Substitutions in an antibody Fv against a histidine kinase

The target is a histidine kinase from Erysipelotrichales, possibly a single domain of it.

Target sequence: MQEIAMNILDIAYNSIKAKADLIKIIIYDSSKVNIIKIEIIDNGTGMDQETVKKVINPFYTTRTTRKVGLGIPMFKENIEATGGKFSIESTIGKGTVVTGEFVKNHIDTPPMGNLIDTIVTLIQANDKIDYLFKYTNDDFEFILDTKEIKQILDGVAINLPEIIIWLKNYIKEGLHK

Starting heavy (HC) and light (LC) chains, each numbered sequentially: VH: QVQLQESGPGLVKPSETLSLTCTVSGFTLKYYDLHWVRQAPGKGLEWLGVIDLFERIFYNTPFTSRLTISVDTSKNQFSLKLSSVTAADTAVYYCARDGLGVIKHWGQGTLVTVSS VL: EIVLTQSPDFQSVTPKEKVTITCRASQSVDYQLHWYQQKPDQSPKLLIKHISILVSGIPSRFSGSGSGTDFTLTINSLEAEDAATYYCQQDYSSIRTFGQGTKLEIK

Predicted structure:
């Protein structure tokens, strides 16, 4: 069973393939409520309801769903194995929202994994896409907005090696609480 | 410190558009859910709508044809417009922001009276 | 639309009493039920989030309980400053709703 960070990466790659130029990844990680909630939203091409039904089933593929791969059905399966809740909403021309909610203390709930590597890999994959990452737990929130970072960089590419090293440390400090 | 302040005309004529602005400080608008709530004199709280951090907008069902919520991040403001008002729209109007997913930070409220 | 029905609408109470206010949802709202206090001429104030989680700075005499469709706000030893109107609120739906309110007065 994949770590949650790998599920996030797989789902966000679908947003890239859907031609999104804005991807938001929202994580609510609460021991008090006993949930880990993941929301991934894009402004890509979107899907009609028939295509949505097909992409959540790992046994069916079409020409229109091949770009999505198995990220969505694996995410759904991982969540439902913990008694959690999964949903997907999509509209052609507007984009897609994928929502998953794990029961945090369930024995089958996978570890969060390496969020730093997931975030950095997404930024490296396409430097023209803007990302908003928001991690919230019972004690604090951490926000990374790559559009704001790009404005500070003033034309320097966000995916240069020196910038990536800086980003890894910045995210590590923000999540190390 | 997180602060929200409603502003706009206190008196609006029937059939016109009620327009309010919420000016914020201590946070960046686009990272939070932003709500409007009202309270008619002597009545309970009535949720009007939200613009979430995904920029999705949800309106309370009776208001879907009359209500517009918008954000101006350059001015640290978000706004409410309610068209075709009647005396039933007389209320204290609140803007609010979430804290960890739950409505938590409220403005002080502004009374809008709809009268000829 | 998820309707929240509070009981009672009004209660006149003596200081030091235990006060119980109920909120019933027209359908399950899972864990997404919150309680607010509003004093006259003031903005609402969040007391309890997610059924039972006391917000920082709120006195420990306030507590919340319940599940599914039936929820309770309890004030264990009422203080004079607790005279206010109390609202439950759900955000299980993208369309949020408040209960009609319960007004507490001190005798």
């Amino acid at each position: 069973m994949q770590e949650i960070a790998m599920n996030i990466l797989d789902i966000a790659y679908n947003s890239i393939k859907a031609k999104a130029d804005l991807i938001k990844i929202i994580i609510y990680d609460s021991s008090k409520v006993n949930i880990i909630k993941i929301e991934i939203i894009d402004n890509g091409t979107g899907m009609d309801q028939e295509t949505v039904k097909k992409v959540i089933n790992p046994f069916y593929t079409t020409r229109t769903t091949r770009k999505v791969g198995l990220g969505i059905p694996m995410f759904k399966e991982n969540i439902e194995a913990t008694g959690g809740k999964f949903s997907i909403e999509s509209t052609i021309g507007k984009g897609t929202v994928v929502t998953g909610e794990f029961v945090k203390n369930h024995i089958d709930t996978p570890p969060m994994g390496n969020l730093i590597d997931t975030i950095v890999t997404l930024i490296q994959a396409n430097d023209k896409i803007d990302y908003l990452f928001k991690y919230t737990n019972d004690d604090f929130e951490f926000i990374l907005d790559t559009k704001e970072i790009k404005q500070i960089l003033d034309g320097v590419a966000i995916n240069l090696p020196e910038i990536i090293i800086w980003l890894k440390n910045y995210i590590k400090e923000g999540l190390h609480k | 410190q997180v602060q929200l302040q409603e502003s706009g005309p206190g008196l609006v004529k029937p059939s016109e558009t009620l327009s309010l602005t919420c000016t914020v400080s201590g946070f960046t608008l686009k990272y939070y859910d932003l709500h409007w709530v009202r309270q008619a004199p002597g009545k309970g709280l009535e949720w009007l709508g939200v613009i979430d951090l995904f920029e999705r907008i949800f309106y309370n069902t009776p208001f879907t044809s009359r209500l517009t919520i918008s954000v101006d991040t350059s001015k640290n403001q978000f706004s409410l417009k309610l068209s075709s008002v009647t005396a039933a729209d007389t209320a204290v109007y609140y803007c609010a922001r979430d804290g960890l997913g739950v409505i938590k930070h409220w403005g002080q409220g502004t009374l809008v009276t709809v009268s000829s | 639309e998820i309707v929240l029905t509070q009981s009672p609408d009004f209660q006149s109470v003596t200081p030091k009493e235990k006060v119980t206010i109920t909120c019933r949802a027209s359908q399950s709202v899972d864990y997404q039920l919150h309680w607010y206090q509003q004093k006259p001429d003031q903005s609402p104030k969040l007391l309890i989030k997610h059924i039972s989680i006391l917000v920082s700075g709120i006195p420990s005499r306030f507590s919340g309980s319940g599940s599914g469709t039936d929820f309770t706000l309890t004030i264990n030893s009422l203080e004079a400053e607790d005279a206010a109107t109390y609202y439950c609120q759900q955000d299980y739906s993208s369309i949020r709703t408040f209960g009609q309110g319960t007004k507490l007065e001190i005798k």

Every structure here is predicted, and every binding outcome is computed from those models rather than measured.

Q: What do HC Tyr31His and LC Ile95Thr do to the starting design?

A: They are predicted to strengthen binding, and this variant becomes the current lead. In CDR-H1, the smaller histidine keeps tyrosine's packing against target Leu132, Ile143 and Asp145, its hydrogen bond to Asp145 and its backbone hydrogen bond to Lys134. LC position 95 makes no lasting contact either way. Elsewhere, HC Thr28 gains a hydrogen bond to target Glu148, HC Tyr32 meets target Ile143, and LC His50 hydrogen bonds to target Tyr28. HC Lys30 loses its salt bridges to target Asp145 and Glu148, a cost the gains apparently outweigh.

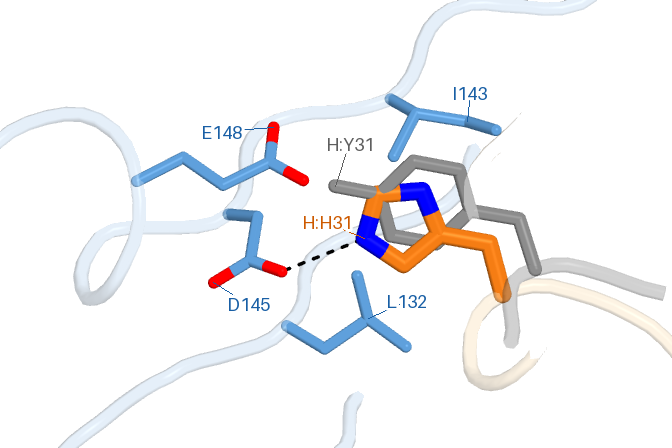
HC Tyr31His near target Leu132, Ile143, Asp145 and Glu148, with the old side chain gray, the new orange and the target blue. Here and below, any dashes link polar atoms that lie close in one sampled model; the text goes by what most predictions agree on, which may be fewer bonds.

Q: What if HC His31Tyr is combined with HC Glu55Gly?

A: Computed binding drops sharply, and the antibody can no longer be placed reliably. Tyrosine was accommodated at the start, so suspicion falls on the glycine. HC Glu55 has no steady target partner, but glycine's flexibility might loosen CDR-H2.

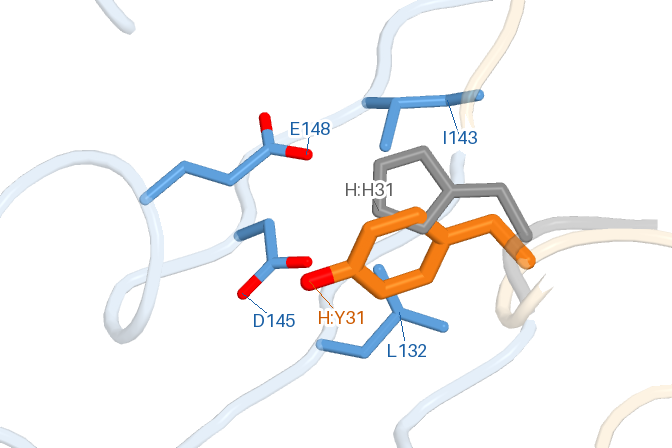
HC His31Tyr, overlaid on the earlier pose, near target Leu132, Ile143 and Asp145.

Q: How do HC Thr28Tyr and LC Ile53His fare?

A: The calculation strongly disfavors them and finds no trustworthy binding mode. In the current lead, HC Thr28 hydrogen bonds to target Glu148 and LC Ile53 rests against target Lys32. Tyrosine may be too long for that bond, while histidine may suit lysine's hydrocarbon stem less well than isoleucine does.

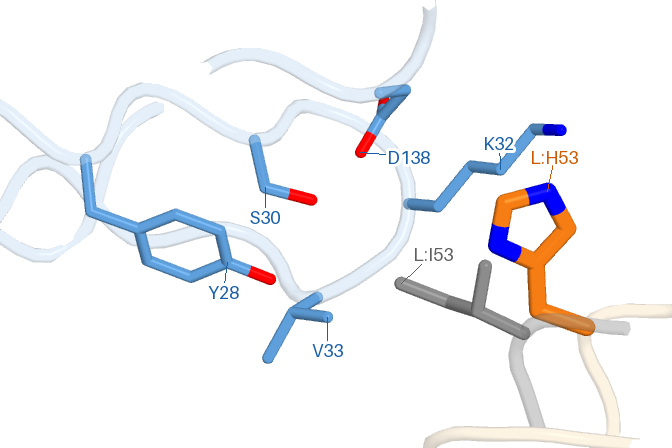
LC Ile53His near target Tyr28, Lys32, Val33 and Asp138.

Q: What follows from LC Tyr31Val with LC His50Phe?

A: Predicted binding is greatly reduced, leaving the new contacts uncertain. LC Tyr31 covers target Val33 and Ile35 and hydrogen bonds to target Glu101. LC His50 lies against target Tyr28 and Val33 and hydrogen bonds to the former. Neither new side chain can form those bonds, which may explain the loss.

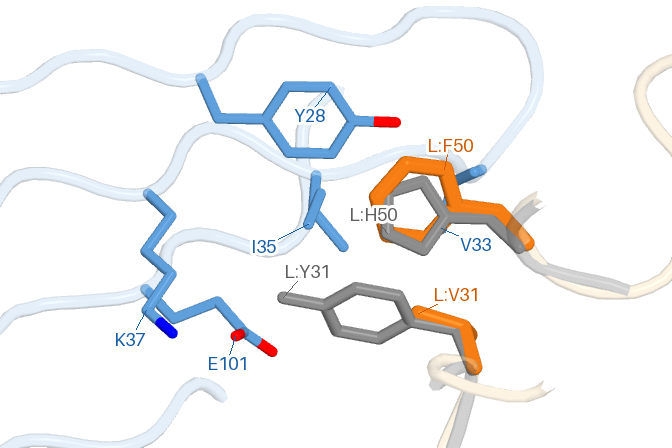
LC Tyr31Val and His50Phe on the earlier pose, with target Tyr28, Val33, Ile35 and Glu101.

Q: And HC Tyr32His with LC Tyr31Trp?

A: This pair underperforms badly in silico, with no dependable model of the complex. HC Tyr32 normally hydrogen bonds to target Glu141 and touches target Ile143. Both tyrosines thus reach a target glutamate, and rings of other shapes probably put their donor groups out of position.

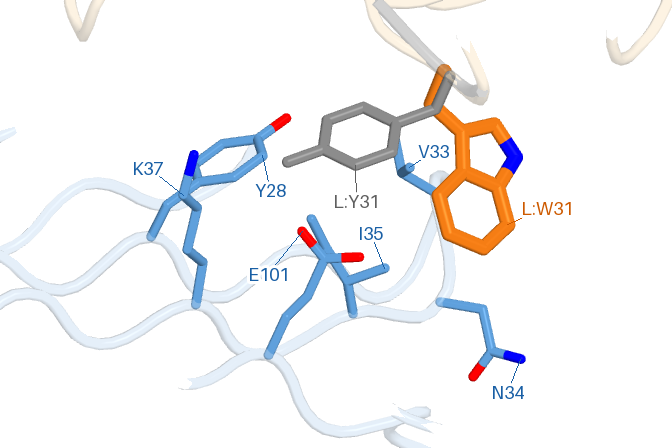
LC Tyr31Trp on the earlier pose, beside target Val33, Ile35 and Glu101.

Q: What happens with LC Asp30Trp and LC His50Trp?

A: Computed binding goes far down, and the antibody's placement becomes unclear. The variant removes both the salt bridge from LC Asp30 to target Lys85 and the histidine that bonds to target Tyr28. Any relief of repulsion between that aspartate and target Glu101 seems too little to offset these losses and the added bulk.

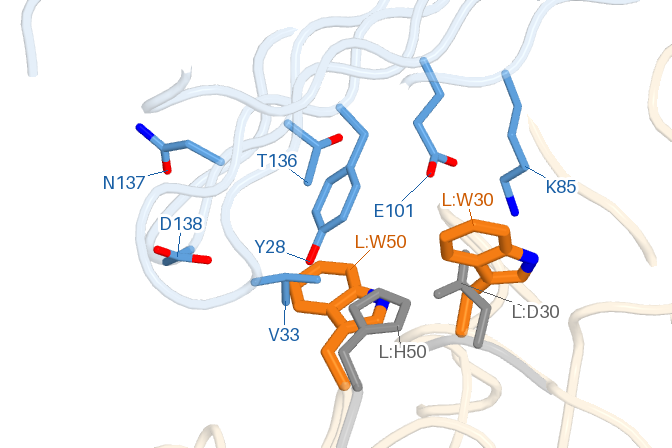
LC Asp30Trp and His50Trp on the earlier pose, among target Tyr28, Val33, Lys85 and Glu101.

Q: How about HC Lys30Thr with HC Gly101Glu?

A: Predicted binding is improved, and both substitutions join the current lead. Threonine, like the lysine before it, only grazes target Lys24 and Leu132. In CDR-H3, the glutamate packs against target Tyr28, where glycine offered no steady contact, and HC Phe54 regains packing against target Lys24. The extra contact surface may help, as may removing a positive charge near that target lysine, but the two effects are not separated.

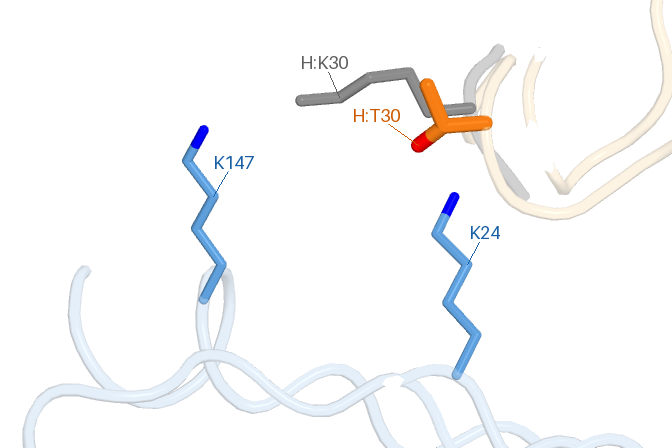
HC Lys30Thr near target Lys24 and Lys147.

Q: What comes of HC Thr28Asp with LC Ile53Met?

A: They are predicted to weaken binding severely, and no convincing complex emerges. Aspartate puts a negative charge where threonine hydrogen bonds to target Glu148, so repulsion is plausible. Flexible methionine may also sit less firmly against target Lys32 than branched isoleucine.

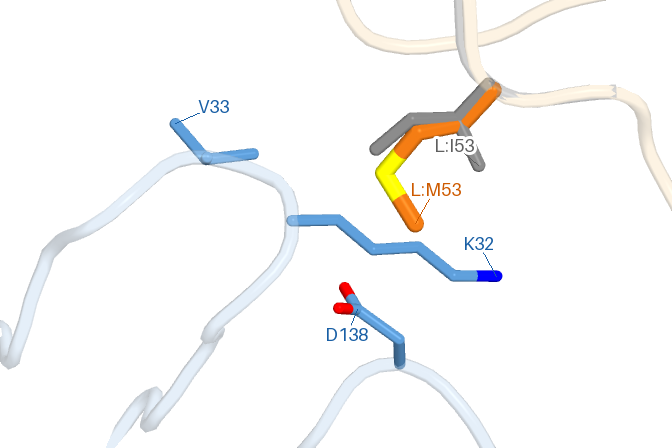
LC Ile53Met on the earlier pose, near target Lys32, Val33 and Asp138.

Q: Where do HC Thr30Asp and LC Tyr31Asn take the design?

A: It falls far below the current lead in silico, without a reliable orientation. HC Thr30 only brushes the target, so the more evident loss is the LC Tyr31 ring. Asparagine can hydrogen bond, but is probably too short to reach target Glu101 while covering target Val33 and Ile35.

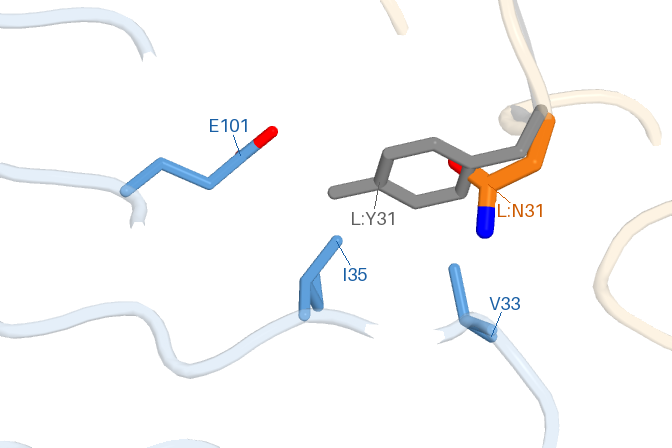
LC Tyr31Asn on the earlier pose, with target Val33, Ile35 and Glu101.

Q: What about HC Glu101Thr with LC His50Trp?

A: Predicted binding is much weaker, and the new contacts cannot be assigned. Both original residues lean on target Tyr28. Threonine may fall short of it, while tryptophan may crowd it. Both variants carrying LC Trp50 fare poorly, though neither tests it alone.

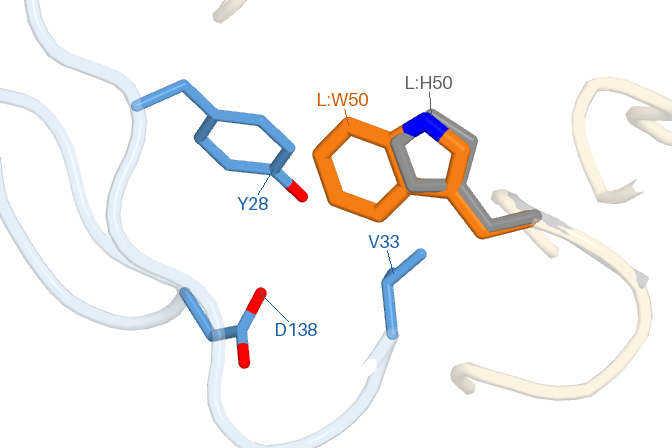
LC His50Trp on the earlier pose, beside target Tyr28, Val33 and Asp138.

Q: How does the calculation treat HC Arg56His with LC Tyr31Gly?

A: The pair is heavily disfavored and yields no credible arrangement. HC Arg56 merely skims target Glu39, Glu89 and Val97, whereas glycine deletes the whole side chain that engages target Val33, Ile35 and Glu101. The LC substitution is the likelier cause.

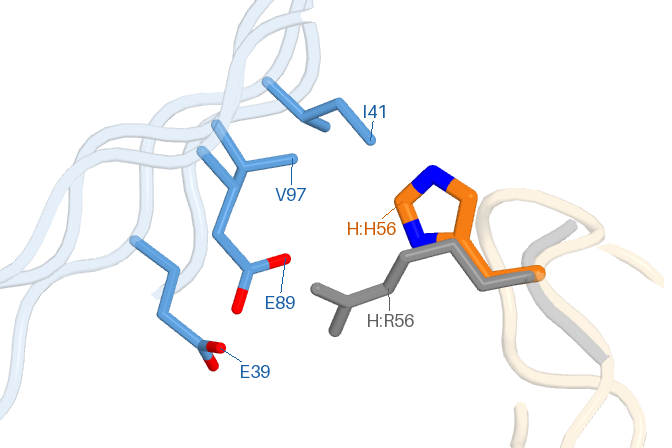
HC Arg56His on the earlier pose, near target Glu39, Ile41, Glu89 and Val97.

Q: What is the effect of HC Tyr32Asp with HC Leu53Tyr?

A: Computed binding falls steeply, leaving the geometry unresolved. Aspartate would face target Glu141 with a like charge and give up the ring that packs against Glu141 and Ile143. HC Leu53 makes a backbone hydrogen bond to target Lys24 and nestles against target Ile26, a fit that bulkier tyrosine could disturb.

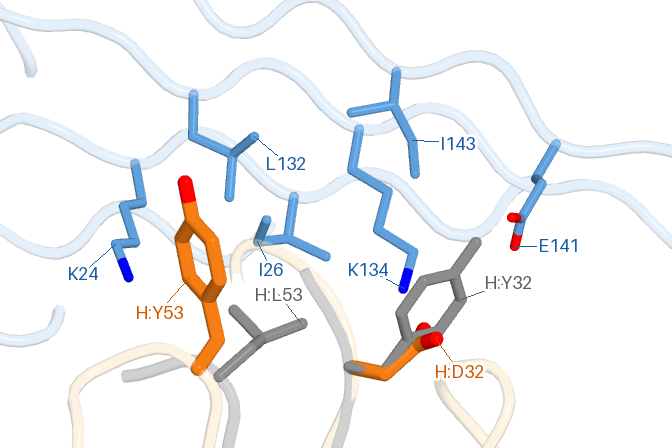
HC Tyr32Asp and Leu53Tyr on the earlier pose, with target Lys24, Ile26, Glu141 and Ile143.

Q: And HC Thr30Arg with HC Tyr32Arg?

A: Predicted binding is reduced. HC Arg32 trades tyrosine's hydrogen bond and packing for a salt bridge to target Glu141, but also sits near positive target Lys134. HC Arg30, replacing a marginal contact, approaches positive target Lys147. Meanwhile, HC Asp98 gains a salt bridge to target Lys134, and HC Leu100 loses its packing against target Thr136. On this surface of mixed charges, repulsion and lost packing appear to outweigh the new salt bridges.

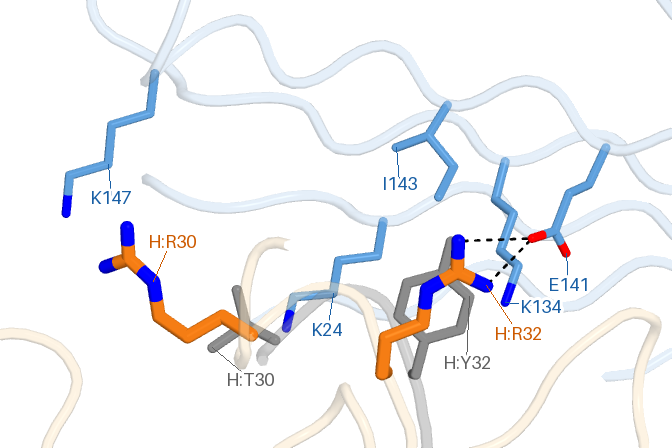
HC Thr30Arg and Tyr32Arg among target Lys24, Lys134, Glu141, Ile143 and Lys147.

Q: What does HC His31Tyr do by itself?

A: It underperforms the current lead in silico, so histidine stays. Tyrosine keeps the same contacts with target Leu132, Lys134, Ile143 and Asp145, yet HC Thr28 loses its hydrogen bond to target Glu148 and HC Tyr32 leaves target Ile143. Both contacts appeared when histidine first arrived, suggesting that the smaller ring lets its neighbors settle against the target.

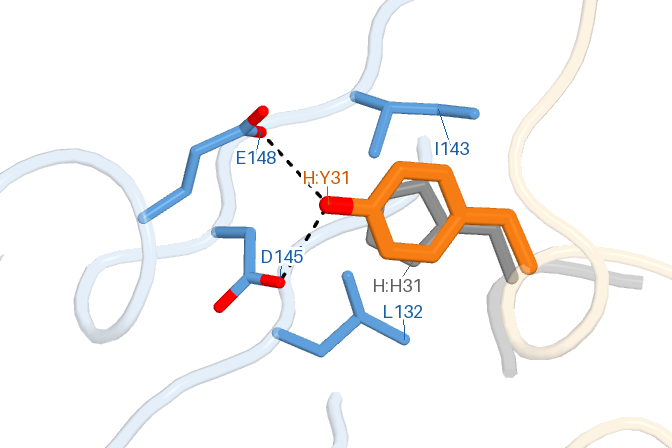
HC His31Tyr near target Leu132, Ile143, Asp145 and Glu148.

Q: How do HC Tyr32Ile and HC Phe54Glu perform?

A: They are expected to weaken binding greatly, and the modelled complex is unreliable. Isoleucine's side chain cannot hydrogen bond to target Glu141. HC Phe54 spreads across target Lys24, Ile26, Glu39 and Ile41, so glutamate would put a charge on a partly hydrophobic patch beside another acid. Either change could be responsible.

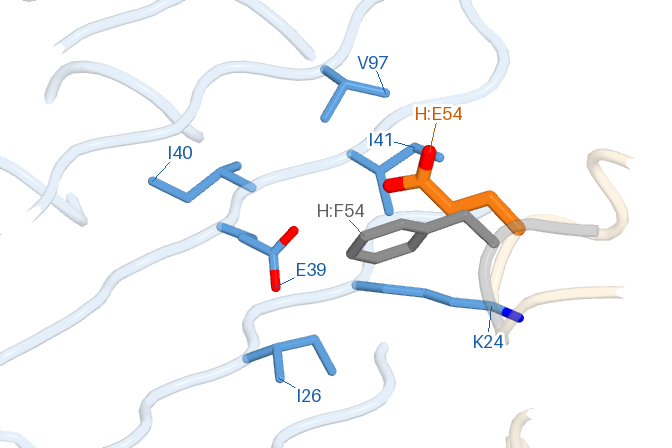
HC Phe54Glu on the earlier pose, with target Lys24, Ile26, Glu39 and Ile41.

Q: What results from HC Tyr32Gln with HC Arg56Trp?

A: The calculation disfavors this variant by a wide margin and settles on no clear placement. Glutamine is polar but lacks the flat ring that meets target Glu141 and Ile143. Tryptophan may fit poorly at the rim, where arginine lies loosely near target Glu39 and Glu89.

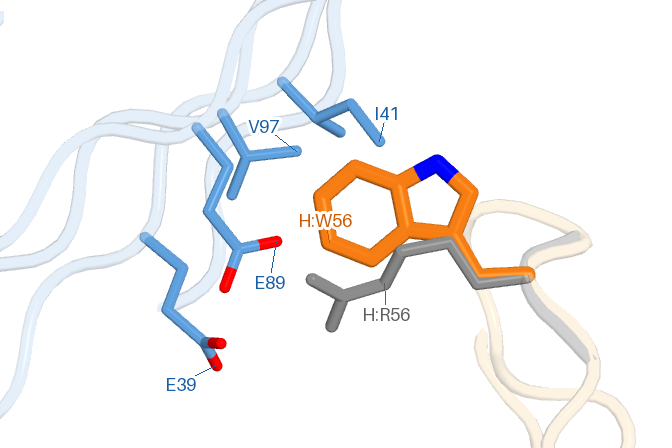
HC Arg56Trp on the earlier pose, near target Glu39, Ile41, Glu89 and Val97.

Q: What does HC Ile57Pro do?

A: Computed binding goes up, and the variant becomes the current lead. Neither residue makes steady contact with the target, but other contacts shift. HC Phe54 exchanges target Ile26 and Glu39 for Leu22 and Asp42, and HC Thr30 gains a backbone hydrogen bond to target Lys24. Proline restricts the backbone, so it plausibly acts by reshaping or stiffening CDR-H2.

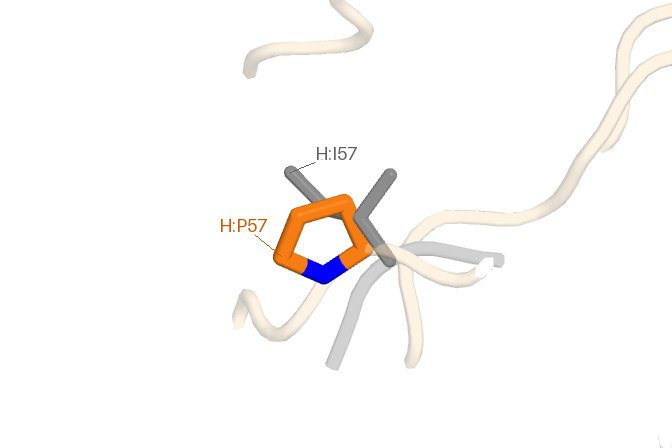
HC Ile57Pro, with no target residue close enough to draw.

This last lead is the best design overall, with predicted binding far better than at the start. It carries HC Lys30Thr, Tyr31His, Ile57Pro and Gly101Glu, plus LC Ile95Thr.

Final sequences: VH: QVQLQESGPGLVKPSETLSLTCTVSGFTLTHYDLHWVRQAPGKGLEWLGVIDLFERPFYNTPFTSRLTISVDTSKNQFSLKLSSVTAADTAVYYCARDGLEVIKHWGQGTLVTVSS VL: EIVLTQSPDFQSVTPKEKVTITCRASQSVDYQLHWYQQKPDQSPKLLIKHISILVSGIPSRFSGSGSGTDFTLTINSLEAEDAATYYCQQDYSSTRTFGQGTKLEIK

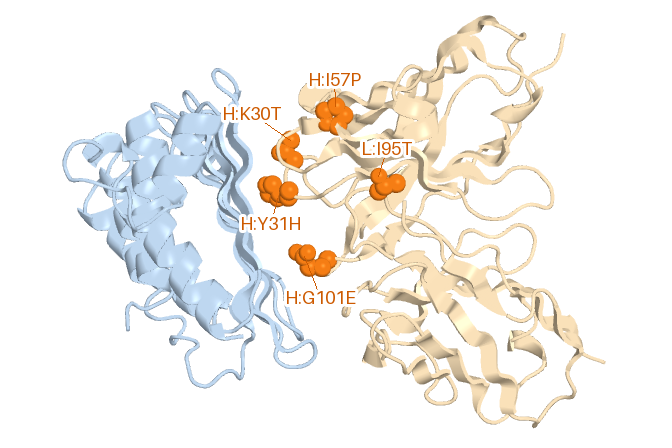
The final complex, with the target pale blue, the binder pale orange and side chains that differ from the start as orange spheres.

Against this target, the predictions favor a CDR-H1 that combines packing with hydrogen bonds. That means a small donor at HC 28 for target Glu148, a small neutral residue at HC 30 near target Lys24, histidine at HC 31 against target Leu132, Ile143 and Asp145, and tyrosine at HC 32 for target Glu141. In CDR-H2, they favor hydrophobic HC Leu53 and Phe54 on the patch around target Lys24 and Ile41, supported indirectly by HC Pro57. From CDR-H3, HC Leu100 and Glu101 have the reach to pack against target Thr136 and Tyr28, respectively.

The favored light chain keeps LC Tyr31 across target Val33, Ile35 and Glu101, compact and polar LC His50 at target Tyr28, acidic LC Asp30 at target Lys85, and aliphatic LC Ile53 at target Lys32.

The calculations argue against replacing HC Tyr32 or LC Tyr31, enlarging snugly fitted side chains, or adding charges beside like charges. Only HC His31 and Pro57 are supported by single substitutions, so the other preferences remain inferences from paired changes and modelled contacts.